# Substitutions in a helical minibinder against an anti-sigma factor antagonist

The target, an anti-sigma factor antagonist from an Acidobacteriota bacterium: MGADSPELGAGGMTLRVQTQVSGDVFILRCDGRIVFGDEGAVLRERAANMLSGTPKIVVNLDGVDYIDSGGLGLLVGLFVSAKNRGGELKLVSPKKRIKDVLRRTNLDKIFRVYGNDDEAVAAFRKEVA

The starting minibinder, 91 residues long: SEEELEEERARLRARLRRLREYRRILKEAIEALIRLRREEEEARGDGGGSEEHRRQLERLIRRLIRQERALKREIREVAEELEEVEEELEA

Co-folded model of the target and the binder:
């Protein structure tokens, strides 16, 4: 159905999600806004596809300028799903605004945050000998 | 055999630890989402947040609570099974 971006299904130019694999770790590089609506649906679909392969997910937030409550809820739901499958969802490079939201909501007690993709991937390696 | 029971005890203990850790994390997630909901309700005075946002957040919270309840039951069942294995090892 059409002319819309393939990563959106229905199109939303406010979020782009790029997929990368490092060993058994899936990396979702997000650029734009993670909000309720088509943006959240794209991220959910991509993450669901990856969880069927491995529960080790990295979400890179370096390009993310804004997250609303729907986006936060999505990230929490994905984290729980990964944890339930024996893995984890790790965050990379959240900007100050995003870090402040995580701290204010106590989500910083749940998510582990890293400075770049390599550090997050390495952390998964240390958790498994 | 006694060796088989000791191996089963070890497996049940490990499973129980993992389930309890997961439940703790799930409870923290639920509490964080409830806090987020409260903050949105307080800001909503004239702010007019999306009613669909609020309903989506509520559905997520309910789903996680159902998962937490199911996990609590599973922990109880594993703990009872472990107690039975431990009693057999003492007999």
């Amino acid at each position: 159905m059409g002319a819309d971006s393939p990563e959106l299904g229905a199109g939303g130019m406010t979020l782009r999600v790029q997929t990368q694999v490092s060993g058994d770790v899936f990396i979702l590089r997000c650029d734009g806004r993670i909000v309720f609506g088509d943006e959240g649906a794209v991220l959910r679909e991509r993450a669901a596809n990856m969880l069927s392969g491995t529960p080790k997910i990295v979400v890179n937030l370096d390009g993310v300028d804004y997250i609303d409550s729907g986006g936060l809820g999505l990230l929490v739901g994905l984290f729980v799903s990964a944890k339930n499958r024996g893995g984890e969802l790790k965050l990379v490079s959240p900007k100050k605004r995003i870090k402040d939201v995580l701290r204010r909501t106590n989500l910083d007690k749940i998510f582990r945050v890293y400075g770049n993709d390599d550090e997050a991937v390495a952390a998964f390696r240390k958790e498994v000998a | 055999s006694e060796e088989e029971l000791e191996e089963e005890r070890a497996r049940l203990r490990a499973r129980l630890r993992r389930l309890r850790e997961y439940r703790r994390i799930l409870k923290e997630a639920i509490e964080a989402l409830i806090r987020l909901r409260r903050e949105e309700e307080e800001a909503r005075g004239d702010g007019g947040g999306s009613e669909e946002h609020r309903r989506q957040l509520e559905r997520l919270i309910r789903r996680l609570i159902r998962q937490e309840r199911a996990l609590k039951r599973e922990i109880r069942e594993v703990a009872e099974e472990l107690e039975e294995v431990e009693e057999e090892l003492e007999a």

The site on the target includes a helical stretch running from S69 to N84, with glycines at 70, 73 and 77 among hydrophobic residues such as L72, L74, V76 and V80. Beside it lie V101, R104, T105, L107 and I110, and loops contribute F36, I67, D68 and N106. The binder has two helices joined by a glycine-rich linker.

All structures and binding changes here are computed by a model that evaluates predicted interfaces, and none is measured. Each round is compared with the baseline, meaning the best design so far. At the outset that is the starting sequence, which the model cannot place on the target with confidence.

## Positions along both helices

Round 1 tries L36->F in helix 1, which is predicted to be neutral. The aromatic ring offers more hydrophobic surface than leucine, but the binder has no reliable placement with either, so there are no contacts to compare.

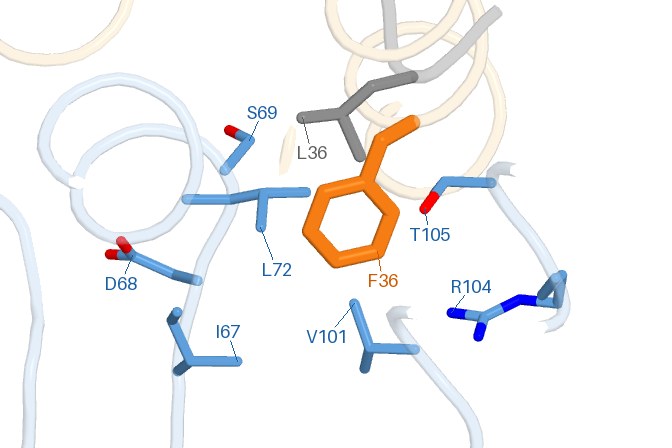
Binder L36->F with target I67, D68, S69, L72, V101, R104 and T105, showing the old side chain in gray, the new one in orange and the target's residues in blue. Only one of the repeated predictions is pictured each time, with dashes for its possible hydrogen bonds; only those that persist from model to model count as bonds in the text.

In round 2, Y22->K comes out level with the baseline in the prediction. Trading a ring on helix 1 for a flexible, positively charged side chain is a considerable chemical change, yet the docking remains uncertain.

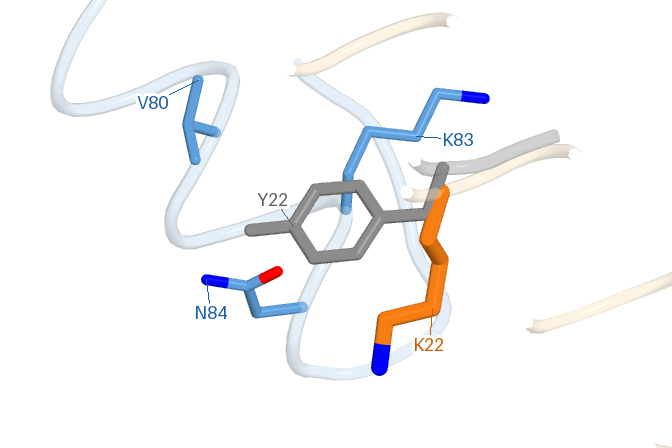
Binder Y22->K, shown with target V80, K83 and N84.

Round 3, E40->D, is predicted to leave binding about the same. It keeps the negative charge late in helix 1 and shortens the side chain by one carbon, without settling how the proteins meet.

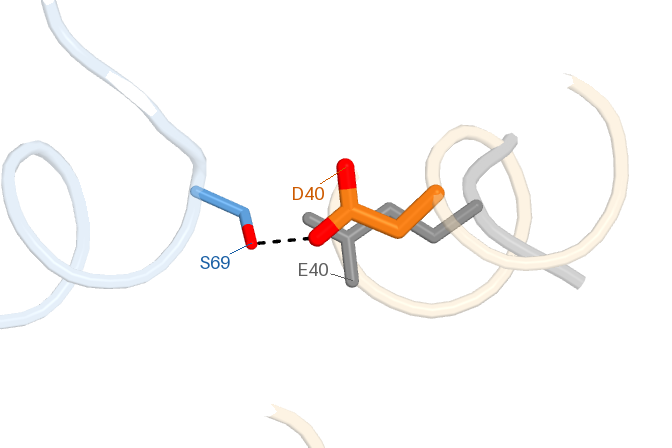
Binder E40->D, shown with target S69.

Round 4 moves to helix 2 with Q56->P, and the predicted effect is neutral. Proline usually disrupts a helix, so I would not take this as evidence of tolerance. A design with no defined interface may simply have little to lose.

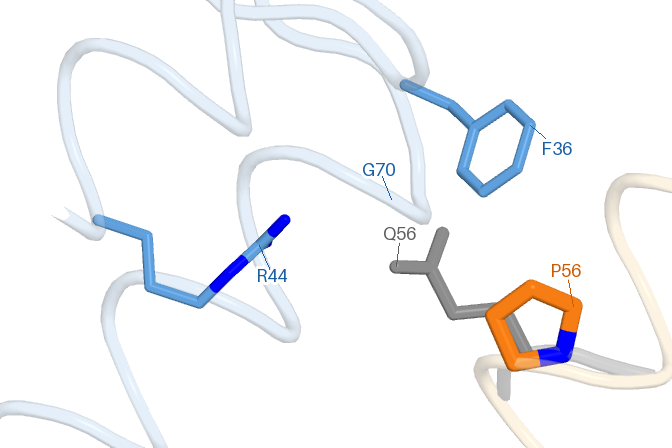
Binder Q56->P, shown with target F36, R44 and G70.

Round 5 combines I25->V + H53->F and is predicted to diminish binding. One substitution trims a hydrophobic side chain on helix 1, and the other replaces a polar ring on helix 2 with a nonpolar one. Without a trustworthy complex, contacts cannot explain the loss, and neither substitution can be singled out. Both are dropped.

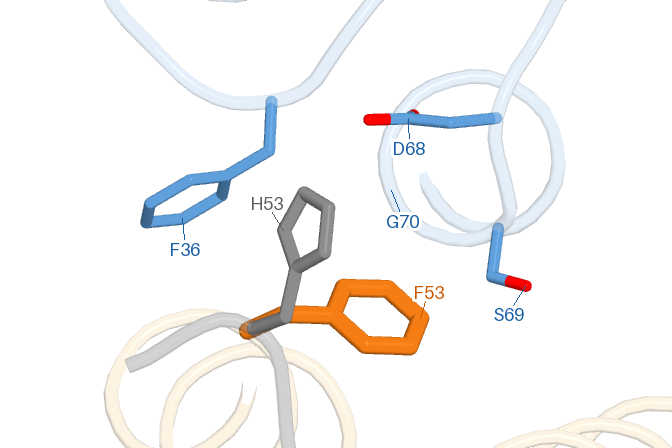
Binder H53->F, shown with target F36, D68, S69 and G70.

E28->Q, in round 6, makes little difference to predicted binding. Glutamine removes a charge from helix 1 while keeping nearly the same shape, and the binder's position stays unresolved.

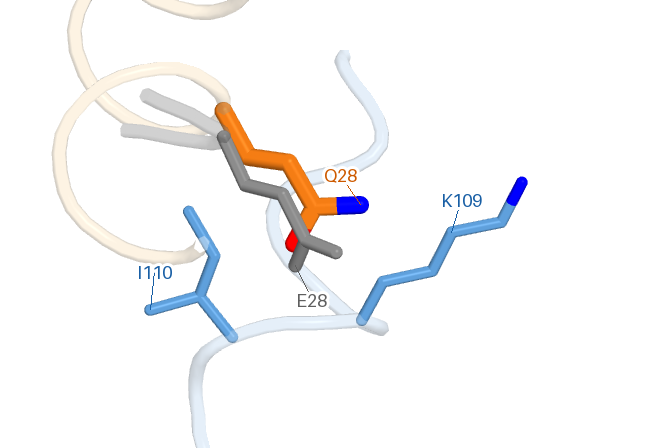
Binder E28->Q, shown with target K109 and I110.

## Helix 2 and its neighbors on the target

Round 7 tests E52->L, near the beginning of helix 2, and is predicted to be neutral. Leucine suits helices and adds hydrophobic surface, but no dependable docking emerges.

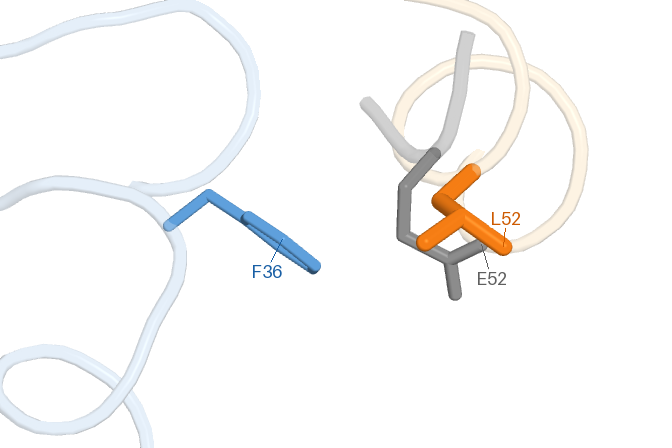
Binder E52->L, shown with target F36.

In round 8, E52->V comes out neither ahead nor behind in the prediction. Valine is shorter and less comfortable in a helix than leucine, and the model is just as unsure where the binder belongs.

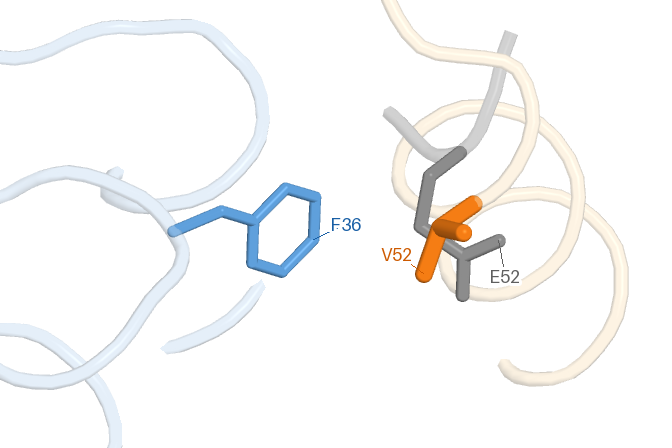
Binder E52->V, shown with target F36.

For round 9 the substitution is Q67->S, which is predicted to be neutral. A smaller polar residue midway along helix 2 again yields no interface firm enough to interpret.

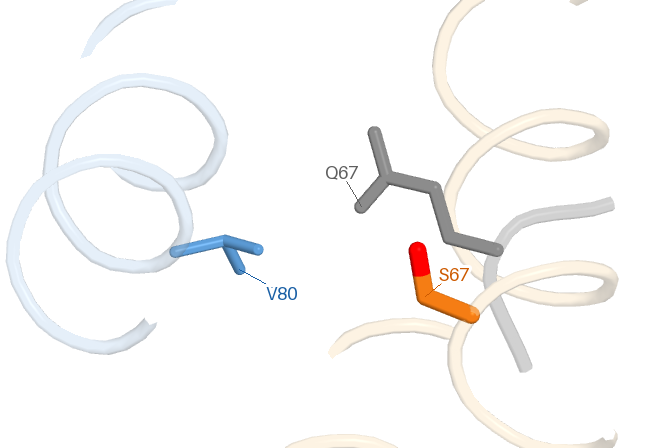
Binder Q67->S, shown with target V80.

Round 10 brings E52->F, with essentially no change in predicted binding. Leucine, valine and phenylalanine all fail to establish a binding mode from this position, which suggests that hydrophobicity at 52 is not enough on its own. The baseline is still the starting sequence.

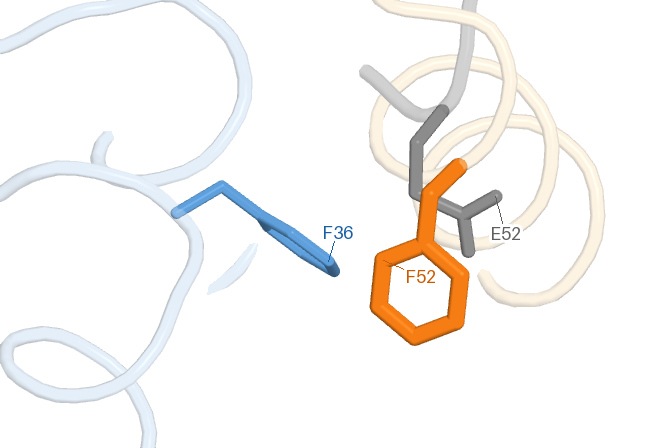
Binder E52->F, shown with target F36.

Round 11 tries Q56->F, one helical turn further along, and it is predicted to boost binding. The model now places the binder with confidence, with the new ring resting against target F36, G70, G73 and L74. Glycines have no side chain, so on a helix they leave a shallow hollow where a flat ring can approach the backbone. Here that hollow is bordered by hydrophobic residues, which plausibly makes it a better home for phenylalanine than for polar glutamine. The same residue at 52 has no such effect, so location matters as much as chemistry. F56 joins the baseline.

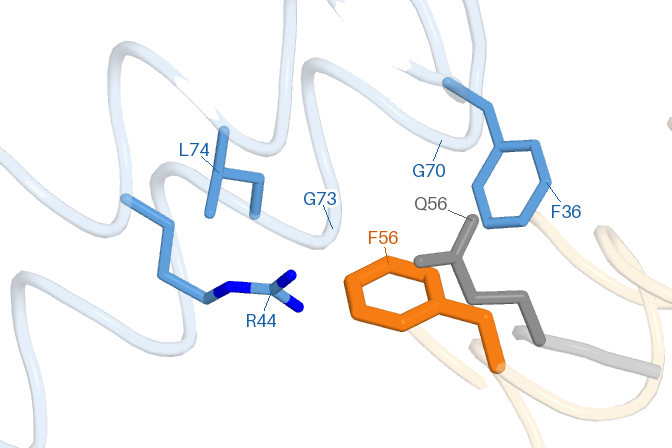
Binder Q56->F, shown with target F36, R44, G70, G73 and L74.

In round 12, E28->Q + L60->T is predicted to be neutral. Binder residue 28 lies against target I110 as either glutamate or glutamine. On helix 2, L60 covers target G73 and G77, whereas the shorter threonine only grazes G73. That lost packing has no evident cost, although the two substitutions could be offsetting each other. Neither is kept.

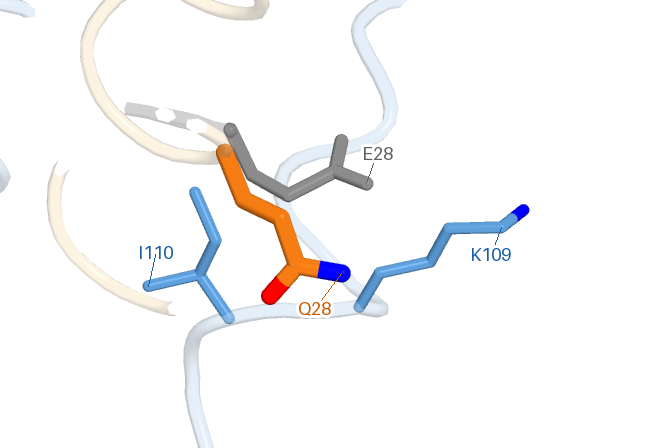
Binder E28->Q, shown with target K109 and I110.

## Around the target's I67 to G70 segment

Round 13, L36->Y, comes out ahead in the prediction. The binder's leucine sits against target S69, L72 and T105. Tyrosine keeps those neighbors, reaches D68 and V101 as well, and forms a hydrogen bond to the backbone of target I67. This seems a good match for a pocket with hydrophobic walls and an available backbone group at its edge, since the ring can fill the space while the hydroxyl finds a partner.

The rest of the interface adjusts too. Binder A32 now meets target T105, and binder L33 settles onto L72 and G73. Meanwhile, binder F56 loses touch with G73 and binder Q67 loses a hydrogen bond to target N84. It is tempting to credit the hydroxyl because phenylalanine is neutral in round 1, but that test lacks F56, so the comparison does not separate ring from hydroxyl. Y36 is carried forward.

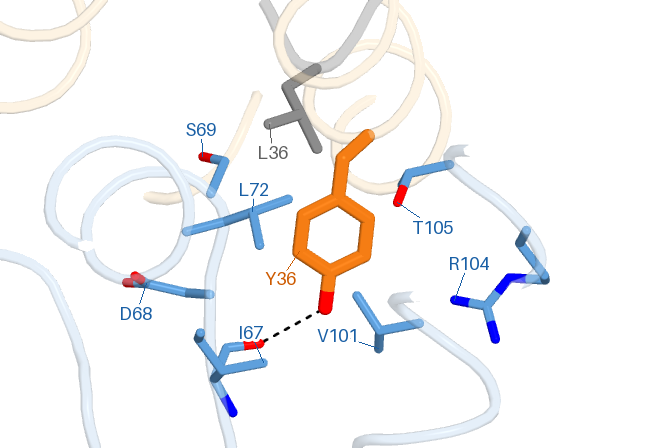
Binder L36->Y, shown with target I67, D68, S69, L72, V101, R104 and T105.

Round 14 makes H53->K, which is predicted to be beneficial. The histidine lies against target F36 and G70 and hydrogen-bonds to S69 and the backbone of G70. Lysine gives up those hydrogen bonds, keeps the packing, and forms a salt bridge with target D68. Its long carbon chain can apparently serve the nonpolar surface while its charged tip reaches the aspartate.

Binder F56 also regains G73, while binder Y22 stops packing against target N84. Binder E40 ends up close to D68, an unfavorable pairing of negative charges that the lysine may help to offset. The baseline now has K53 along with Y36 and F56.

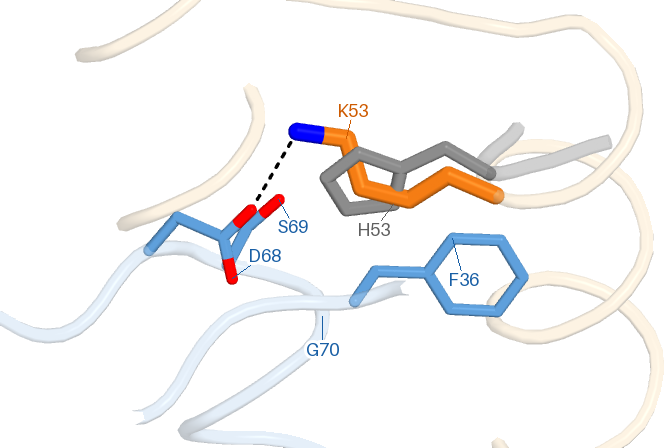
Binder H53->K, shown with target F36, D68, S69 and G70.

With F56->Y in round 15, the prediction comes out about even. Tyrosine still rests on target F36 and G70 but no longer on G73, and binder Y22 recovers its packing against N84. The added hydroxyl makes no hydrogen bond to the target, consistent with the ring being the useful part at 56. Phenylalanine stays.

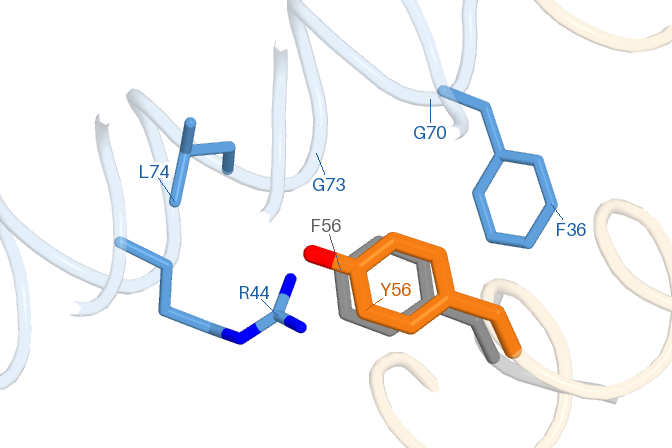
Binder F56->Y, shown with target F36, R44, G70, G73 and L74.

Round 16 pairs K53->F + Q67->Y and is predicted to be strongly deleterious. The model can no longer position the binder reliably. In the baseline, K53 supplies the salt bridge to target D68, while binder Q67 only brushes V80 and N84. Phenylalanine cannot pair with the aspartate, and a bulky tyrosine might crowd the contact further along helix 2. Phenylalanine at 53 also appears in the unfavorable pair of round 5, which makes it a suspect, but it is never tested alone. The baseline is unchanged.

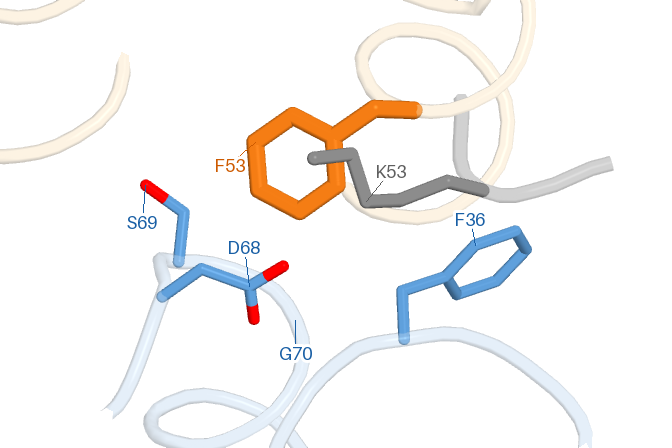
Binder K53->F, shown with target F36, D68, S69 and G70.

## The face of helix 1

In round 17, Y22->W + E40->H comes out far behind in the prediction, and the docking again becomes uncertain. Before the change, binder Y22 leans on target K83 and hydrogen-bonds to N84. Binder E40 lies against D68 and S69, with hydrogen bonds to both the side chain and the backbone of S69.

Removing a negative charge beside D68 might look attractive, but histidine may be unable to reproduce those hydrogen bonds. Tryptophan, for its part, is bulkier than tyrosine and lacks its hydroxyl. Either or both could be responsible, and the neutral results at these positions in rounds 2 and 3 say little, since those designs have no settled interface to disturb. Both substitutions are discarded.

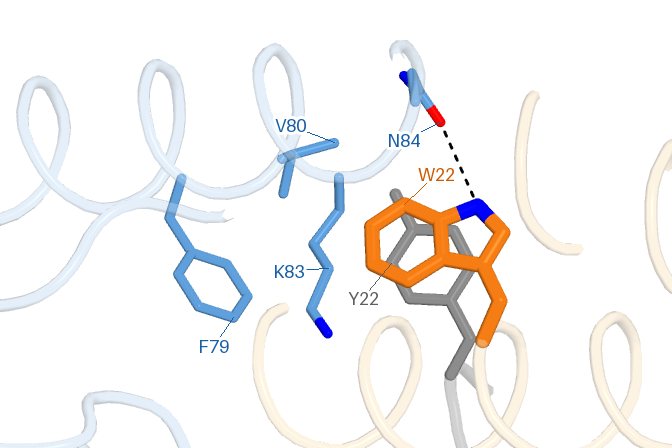
Binder Y22->W, shown with target F79, V80, K83 and N84.

Round 18 introduces E28->I + L71->A, a combination predicted to boost binding. Where glutamate touches target I110, isoleucine contacts both I110 and N106. A branched hydrophobic residue is a reasonable partner for I110, and it would fit with polar glutamine offering no apparent gain. Binder position 71, on helix 2, has no persistent target contact as leucine or alanine. The contacts therefore point toward I28, but an indirect effect of A71 on the binder's helices cannot be excluded. Both enter the baseline.

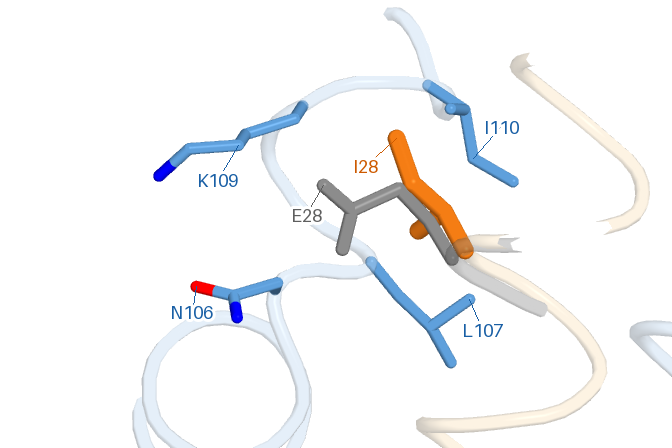
Binder E28->I, shown with target N106, L107, K109 and I110.

Round 19 tests L33->T, which is predicted to diminish binding. The binder's leucine spans target L72, G73 and V76, while threonine makes only a glancing contact with V76. A short, polar side chain probably leaves this nonpolar patch underfilled.

The effect spreads to its neighbors. Binder Y36 loses its hydrogen bond to the I67 backbone and its contact with D68, instead hydrogen-bonding to target T105 and touching L107. Binder A32 also loses T105. This suggests that L33 helps hold helix 1 in place as well as covering its own patch, and leucine is retained.

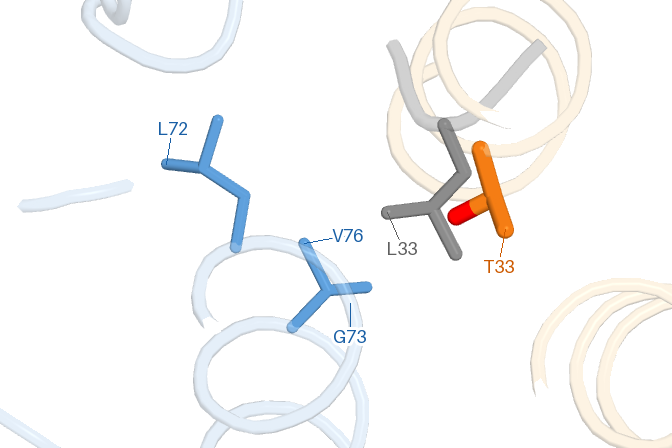
Binder L33->T, shown with target L72, G73 and V76.

## The assembled interface

The best design carries E28->I + L36->Y + H53->K + Q56->F + L71->A. It comes out far ahead of the starting sequence in the prediction, and its modelled interface is confident.

Its sequence is: SEEELEEERARLRARLRRLREYRRILKIAIEALIRYRREEEEARGDGGGSEEKRRFLERLIRRLIRQERAAKREIREVAEELEEVEEELEA

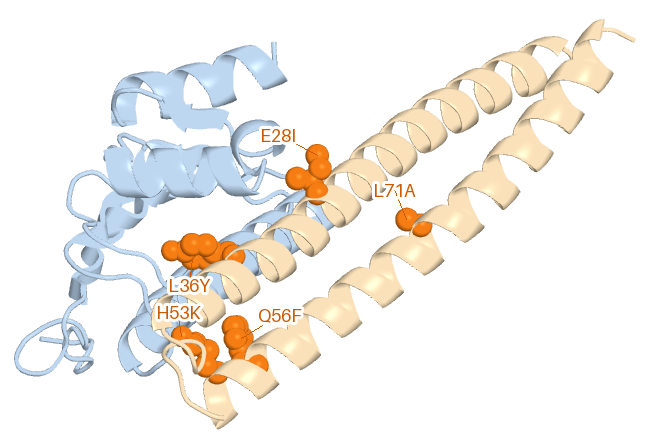
The whole final complex, with the target in pale blue, the binder in pale orange and the side chains that differ from the start as orange spheres.

## What this target wants from a binder

The predictions favor hydrophobic coverage of the target's glycine-bearing helix from both binder helices. Binder position 56 calls for an aromatic ring against target F36, G70, G73 and L74, with tyrosine doing about as well as phenylalanine. Position 33 favors a substantial aliphatic side chain such as leucine over L72, G73 and V76.

Around target I67 and D68, the predictions favor side chains that combine packing with a polar interaction. Tyrosine at binder 36 fills the space by L72, V101 and T105 while bonding to the I67 backbone, and lysine at 53 lies against F36 and G70 while pairing with D68. Isoleucine at 28 appears to suit target I110, though its benefit is only seen together with A71.

Other modelled contacts support these positions. Binder E40 hydrogen-bonds to target S69, and binder R35 and E39 engage R104 through a backbone hydrogen bond and a salt bridge, respectively. Binder Y22, I25, L26 and L64 together cover the region from target F79 to N84. Most of these are never varied in a docked design, so their individual importance is uncertain.

The predictions argue against shrinking L33 to threonine, against combining aromatic substitutions at 53 and 67, and against replacing Y22 and E40 together with tryptophan and histidine. Phenylalanine at 53 deserves caution, since both pairs containing it fare worse. Hydrophobic residues at 52 bring no predicted gain in the starting design, so added nonpolar surface seems most useful where it fits a particular hollow on the target.